# Fitting a helical minibinder to PilZ

An arginine on a strand of the type IV pilus assembly protein PilZ, from Sulfurihydrogenibium, gave this binding site its character. It belonged to a cluster of positively charged side chains, while other parts of the site offered short loops and a nonpolar stretch of the C-terminal helix.

Target sequence: MEGTINRLLEDLEKKKKGEFFIFYEEVPIKVILNVFEINFLKKQIEFEINPKIEVMISQEKELYARVNDDILVLKALMWNREVLITSFPSFAIEPKIKRNFVRVKCPAKHPVNLEIDSELCVNLRDISEEGFSFKLPKSATFEIDKEYEGRLNVNSKTFPIIFKPLYKIERPDNTYRYGCKITQARPIVQNEIAKYVGDRQRELAKILSNFAD

Starting minibinder, 94 residues: NEEEDEELEEEFEELEDAAKEAKTLEEIEKLMEKFKKRFGFKSGNPYSLDILLLLYDLKEVAKGKNEKQLDYFKSEFIDALYDMKKFVKERRKQ

Predicted structure:
Amino acid sequence: MEGTINRLLEDLEKKKKGEFFIFYEEVPIKVILNVFEINFLKKQIEFEINPKIEVMISQEKELYARVNDDILVLKALMWNREVLITSFPSFAIEPKIKRNFVRVKCPAKHPVNLEIDSELCVNLRDISEEGFSFKLPKSATFEIDKEYEGRLNVNSKTFPIIFKPLYKIERPDNTYRYGCKITQARPIVQNEIAKYVGDRQRELAKILSNFAD
Amino acid sequence: NEEEDEELEEEFEELEDAAKEAKTLEEIEKLMEKFKKRFGFKSGNPYSLDILLLLYDLKEVAKGKNEKQLDYFKSEFIDALYDMKKFVKERRKQ
């Protein structure tokens, strides 16, 4: 364990740059950051950043690094448009980057819809190969841990799925946002979701590359 | 500062109200301009790009004149405004 953290610090000191991941809108974005300084007394690292990285780090306030099989996190302490100061690396507990599948938001140009039990039709907020989320009014009867049948419309194609809500989060407009797991789907459905996710990742990366300057 | 917090609340309320009433592409474009002028990318605000993306979603849906989708994305925009407001208020306390 000490070897993994020290390896990252040594690589950063030698190379004066490193590869990191920042989550933005649930998508892990790979960034290469130049190192201005490693302060071993304060146990802090100073990185060069830009406005697009400032936006991303302000949302999640964490950098992730992968060293072999280990995931390390560096917490954002101070930043502006040009500089980011982080803590030294530590081991990450249950980070999003350990998810088996990337999750993306569903924009208006590429909506994903779900018909639940032939009665409810909802827009998905986000989706991955393993799950998705959406909102319902608090008045709706929708049970945690109950399996539901759905018809998923993704990439203009409709597929049957079975899913269950795992948790709900209260939102200010008298709704709950449900996080759901797909419990059954044919491989063709999973392939379509993977295609959708990949397309959205490329779109977000393009938007972010045009964001700076 | 309590006076700055009240001004901020009023600004977000104006954006929320404008979003609730917007129905046409022109009204969405005015909403977008109001947001960009006040909060653009220069604010150091993590939610500004996310909200601009939702404003682009609103423009797309308004072009299609799909009221059901418009209502949905208005809800998402207002929800994102809520999260942004909380962020800005917390940052001012620091």
């Amino acid at each position: 364990m000490e070897g993994t953290i020290n390896r990252l610090l040594e690589d950063l000191e030698k190379k004066k740059k490193g590869e990191f991941f920042i989550f933005y809108e649930e998508v892990p974005i790979k960034v290469i950051l130049n190192v201005f300084e490693i302060n071993f007394l304060k146990k802090q690292i100073e990185f060069e950043i830009n406005p697009k990285i400032e936006v991303m780090i302000s949302q999640e306030k964490e950098l992730y690094a992968r060293v072999n099989d280990d995931i390390l996190v560096l917490k954002a302490l101070m930043w502006n448009r040009e500089v980011l100061i982080t803590s030294f690396p530590s081991f990450a507990i249950e980070p999003k980057i350990k998810r088996n599948f990337v999750r993306v938001k569903c924009p208006a140009k590429h909506p994903v819809n779900l018909e639940i039990d032939s009665e409810l039709c909802v827009n998905l907020r986000d989706i991955s190969e393993e799950g998705f989320s959406f909102k319902l009014p608090k008045s709706a009867t929708f049970e945690i841990d109950k399996e539901y049948e759905g018809r998923l419309n993704v990439n203009s194609k409709t597929f049957p799925i079975i899913f269950k809500p795992l948790y709900k989060i209260e939102r200010p407009d008298n709704t709950y946002r449900y996080g759901c797991k797909i419990t059954q789907a044919r491989p063709i459905v999973q392939n379509e979701i993977a295609k959708y996710v990949g397309d959205r990742q490329r779109e977000l990366a393009k938007i972010l590359s045009n964001f700076a300057d | 500062n309590e006076e700055e917090d009240e001004e901020l609340e009023e600004e977000f309320e104006e954006l929320e109200d404008a979003a609730k009433e917007a129905k046409t592409l022109e009204e969405i474009e005015k909403l977008m301009e109001k947001f960009k002028k006040r909060f653009g990318f220069k604010s150091g605000n993590p939610y500004s790009l996310d909200i601009l993306l939702l404003l682009y979603d609103l423009k797309e849906v308004a072009k299609g004149k799909n009221e059901k989708q418009l209502d949905y994305f208005k809800s998402e925009f207002i929800d994102a405004l809520y999260d942004m407001k909380k962020f800005v208020k917390e940052r001012r306390k620091q």

All structures and outcomes here came from computational prediction rather than measurement, and real binding may differ.

That arginine, R171, joined target R125, K135 and R177 in facing E76, D79 and D83 on the binder's fourth helix. The binder's third helix ran from target Y24 and L208 to the target's P107–K109 loop, and the binder loop preceding it touched target S58, Q59 and F211. Each trial mutated the parent sequence, meaning the best design up to that point, and was judged against it.

## Trial 1: K59I

K59I was predicted to be very harmful. K59, on the binder's third helix, had no lasting contact with the target, yet the isoleucine variant could not be placed reliably on PilZ. The contacts did not explain this, although a β-branched, nonpolar residue may have disturbed the binder's own structure.

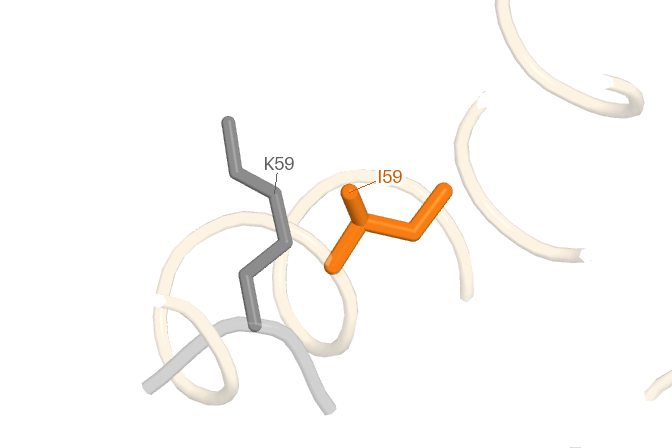
K59I overlaid on the parent's pose, with the old side chain in gray and the new in orange; target residues, blue in other close-ups, are too distant to appear. Throughout, dashed lines are the polar contacts of just the one model drawn; the text follows the consensus of the predictions, so the two can differ.

## Trial 2: D50K/E60Q

Predicted affinity fell with D50K/E60Q, both in the third helix. D50 had lain against target E25, a like charge, while forming a salt bridge with target K105. Lysine still touched E25 but brought its positive charge near target K105 and R125. Q60 kept the glutamate's contact with target A108 and lost that with K109, while binder P46 gained a backbone hydrogen bond to target Y24. The new repulsion was a plausible cause, but neither mutation was tested alone.

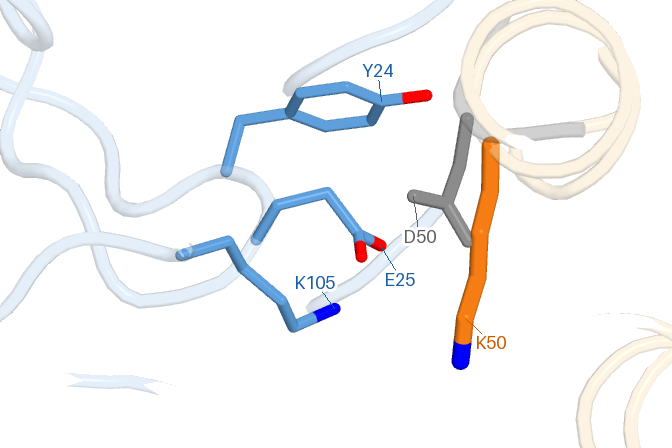
D50K with target Y24, E25 and K105.

## Trial 3: K42Y

K42Y was predicted to be harmless, but brought no clear gain and was not kept. The lysine, in the loop before the binder's third helix, had no regular partner on the target, and tyrosine only grazed target V55. The ring probably buried too little surface to matter.

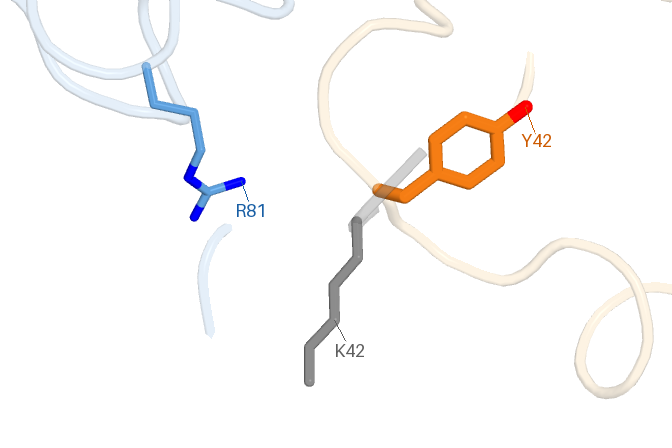
K42Y with target R81.

## Trial 4: D50Q/D57F

With D50Q/D57F, predicted affinity decreased sharply, and no dependable binding arrangement emerged. Both aspartates belonged to the third helix: D50 had paired with target K105, while D57 had rested on target P107 and A108 and hydrogen-bonded to the A108 backbone. Glutamine lacked the charge for the first role, and phenylalanine lacked the acceptor for the second. Either loss could have contributed.

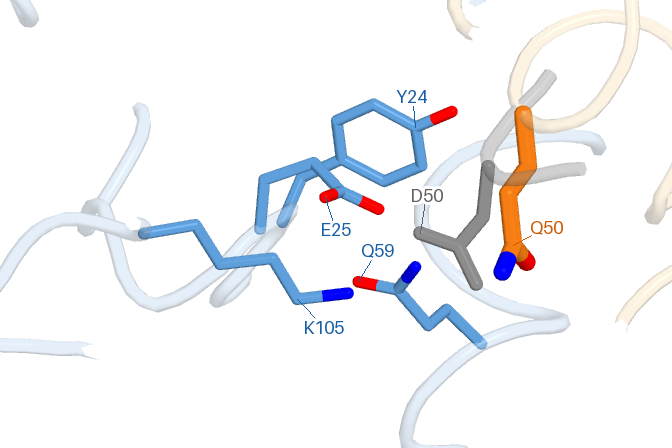
D50Q with target Y24, E25, Q59 and K105.

## Trial 5: E60W

Predicted affinity rose with E60W, and this variant became the parent sequence. From the third helix, tryptophan lay against target A108 and K109, just as glutamate had. Its broad ring may have covered the alanine methyl group and the lysine's hydrocarbon stem more fully, though no new partner appeared.

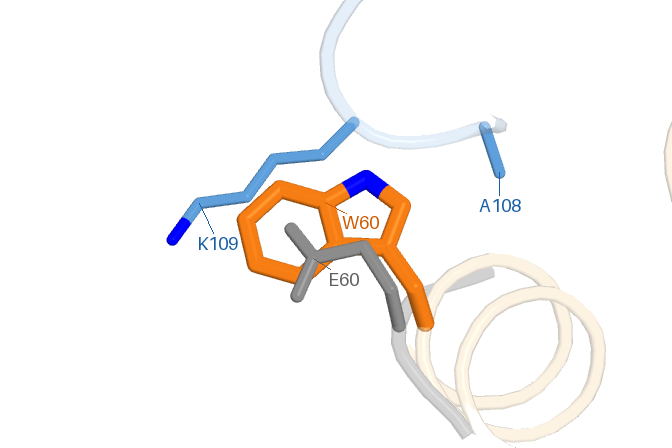
E60W with target A108 and K109.

## Trial 6: D57Y

D57Y caused a large fall in predicted affinity, leaving the binder's position uncertain. The aspartate had fitted against target P107 and A108, where a carboxylate could accept a hydrogen bond from the backbone. Tyrosine also has a polar tip, but presumably held it too far out to reproduce that bond.

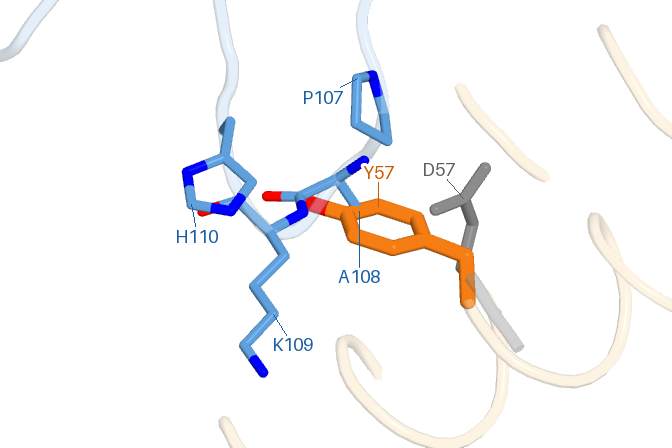
D57Y overlaid on the parent's pose, with target P107, A108, K109 and H110.

## Trial 7: S43R

S43R left predicted affinity about level and was not carried forward. In the binder loop, serine had touched target R81 and hydrogen-bonded to it. Arginine lay against both R81 and target E54, trading the hydrogen bond for a salt bridge to E54. That attraction may have been offset by the like charge of R81.

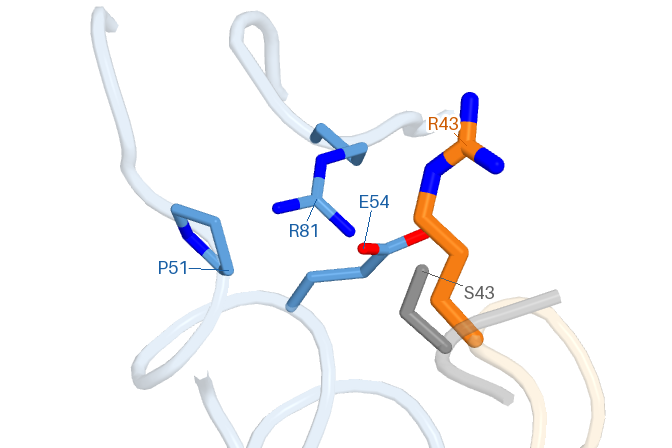
S43R with target P51, E54 and R81.

## Trial 8: D57G

D57G was predicted to be severely harmful, and the complex could not be modelled with confidence. Glycine removed the side chain that had met target P107 and bonded to the A108 backbone, and it may also have loosened the third helix. Since a tiny residue fared as poorly as tyrosine, the missing aspartate interaction was a likelier common cause than crowding.

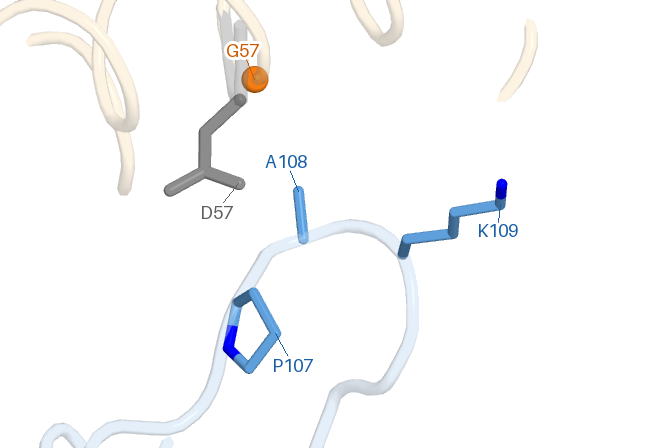
D57G overlaid on the parent's pose, with target P107, A108 and K109.

## Trial 9: Y82K

Predicted affinity fell steeply with Y82K, and the variant found no convincing placement. Y82, on the fourth helix, had rested on target P172, a familiar pairing of an aromatic ring with proline. Lysine gave up that flat surface and introduced a positive charge near target R171. Both effects probably counted against it.

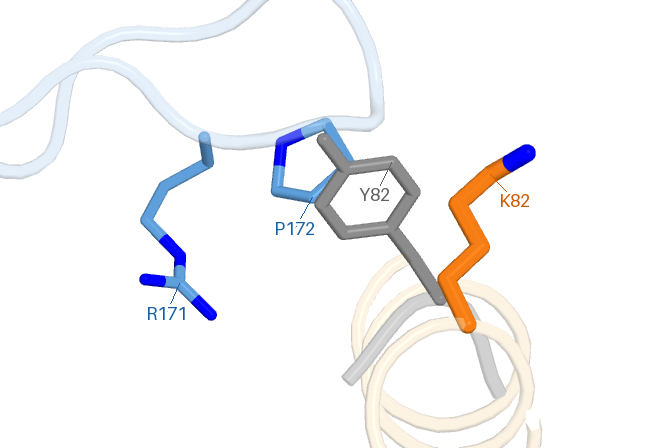
Y82K with target R171 and P172.

## Trial 10: D57F

D57F alone greatly decreased predicted affinity and gave no reliable complex. Phenylalanine could not replace the aspartate's hydrogen bond to the target A108 backbone, in keeping with the explanation for tyrosine and glycine. This mutation could therefore have accounted for the loss in trial 4, although the parent sequence differed and the effect of D50Q remained unknown.

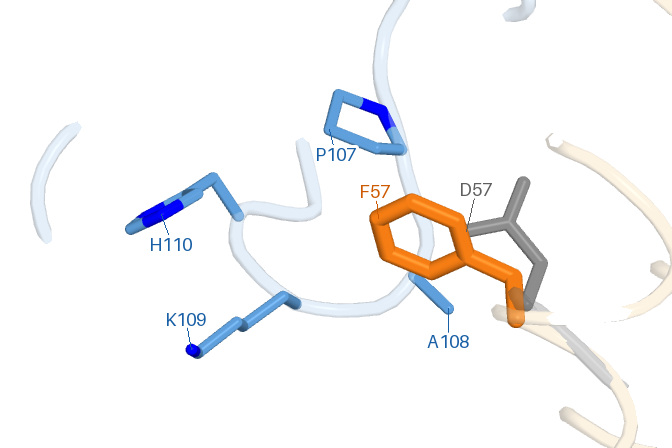
D57F overlaid on the parent's pose, with target P107, A108, K109 and H110.

## Trial 11: K20R/W60E

K20R/W60E was predicted to be helpful and gave the new parent sequence. K20, on the first helix, had made no persistent target contact, whereas arginine formed a salt bridge with target D173. The restored E60 touched target A108 and K109, as tryptophan had. Nearby, binder D79 gained a salt bridge to target K135, binder S75 lost its hydrogen bond to D173, and binder E16 came close to the like charge of D173.

This variant differed from the starting design only by K20R, so its advantage over the start belonged to arginine, whose longer reach probably suited D173. Whether removing the tryptophan helped or hurt was not established.

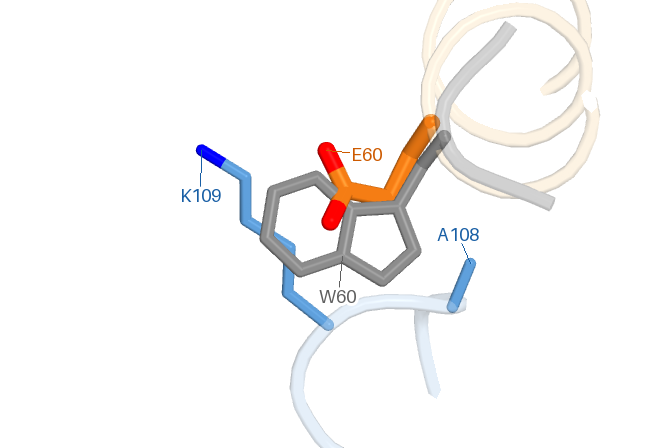
W60E with target A108 and K109.

## Trial 12: L49V/D79L

A large decrease in predicted affinity followed L49V/D79L, with no trustworthy model of the complex. L49, on the third helix, had nestled against target Y24, L208 and F211, which the shorter valine might not reach. D79, on the fourth, had formed salt bridges with target K135 and R171 and a backbone hydrogen bond with R171, and leucine offered these residues no complementary charge. The damage could not be assigned to either mutation alone.

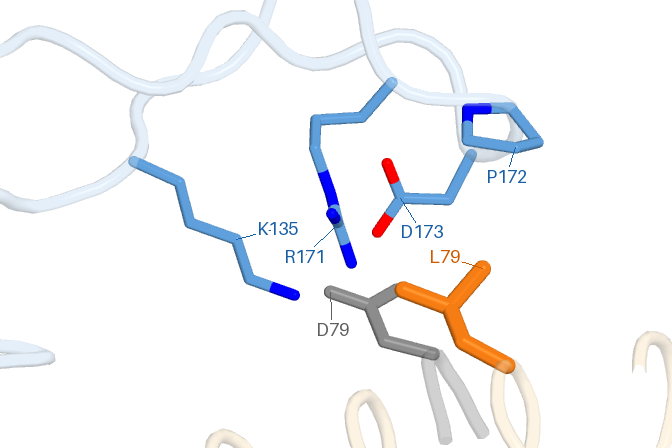
D79L with target K135, R171, P172 and D173.

## Trial 13: S43N

S43N was predicted to be harmful. In this parent sequence, the loop serine only brushed target R81. Asparagine made similarly faint contact with target P51, R81 and A212, while binder L49 gained contact with target I207. Unlike arginine earlier, asparagine offered no salt bridge, but the contacts did not clearly explain the decline.

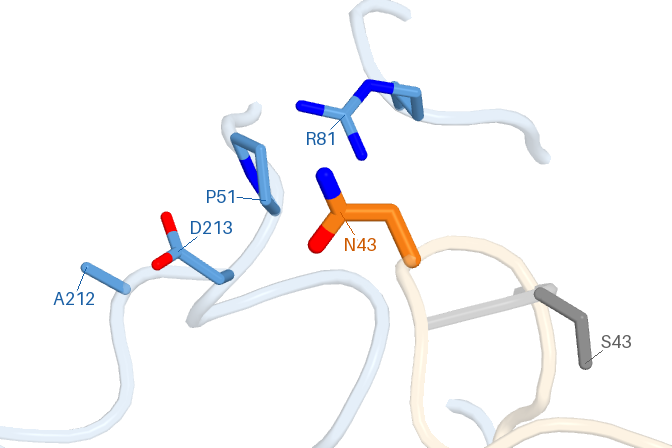
S43N, with the earlier binder overlaid on the new pose, beside target P51, R81, A212 and D213.

## Trial 14: E21K

Predicted affinity was essentially unchanged by E21K, and the parent sequence stayed as it was. Although adjacent to R20 on the binder's first helix, neither glutamate nor lysine engaged the target, which probably explained why a charge reversal was tolerated.

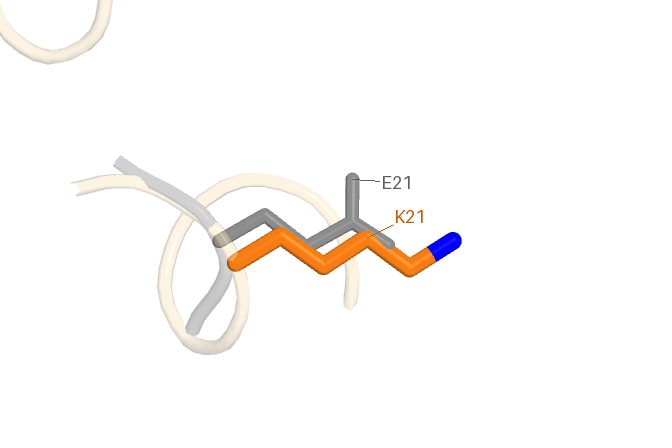
E21K, with no target residue near enough to be shown.

## Trial 15: A19V

A19V increased predicted affinity and was kept. Neither alanine nor valine at this first-helix position made sustained contact with the target, but the interface shifted elsewhere. Binder P46 exchanged target Q59 for E54, binder Y47 met target S58, and binder L49 reached target I207. Binder E16 no longer lay near the like charge of target D173, and binder D50 lost its salt bridge to target K105. The larger side chain may have acted indirectly, by adjusting how the binder's helices fitted together.

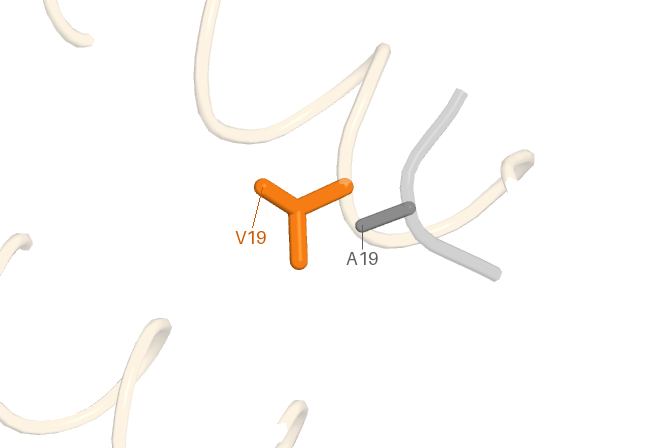
A19V, with no target residue near enough to be shown.

## The final design and what the site favored

The best design overall carried A19V/K20R. Its predicted affinity was far higher than that of the starting design, and its interface was modelled with confidence.

Final sequence: NEEEDEELEEEFEELEDAVREAKTLEEIEKLMEKFKKRFGFKSGNPYSLDILLLLYDLKEVAKGKNEKQLDYFKSEFIDALYDMKKFVKERRKQ

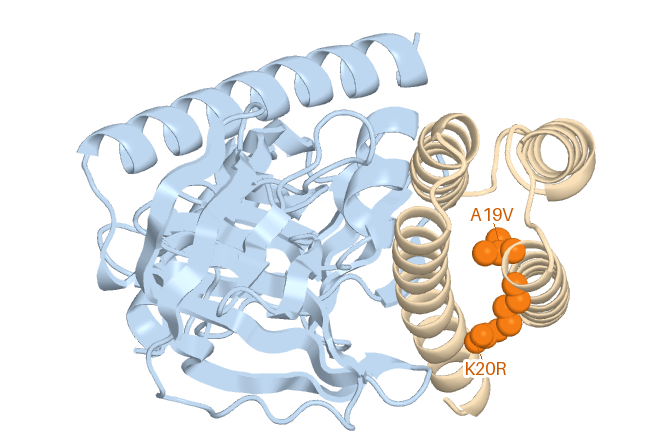
The whole final complex, with the target in pale blue, the binder in pale orange and the side chains changed by A19V/K20R as orange spheres.

The predictions favored aspartate at binder position 57, bonded to the target A108 backbone, and an aromatic ring at 82 against target P172. They also favored arginine at 20, opposite target D173, with valine at 19 outside the interface. Position 60 accepted glutamate or tryptophan.

In the final model, the binder's acidic E76, D79 and D83 matched the target's basic cluster. Its nonpolar F41, L49 and L53 covered the region around target I207 and F211, and its D50 hydrogen-bonded to target Y24 and Q59. These roles rested on contacts and, in some cases, paired mutations, so they were less certain.

The predictions argued against aromatic residues or glycine at binder position 57, lysine at 82 and asparagine at 43, and against the pairs D50K/E60Q and L49V/D79L. They also strongly disfavored isoleucine at 59, even though the lysine it replaced had no lasting contact with the target.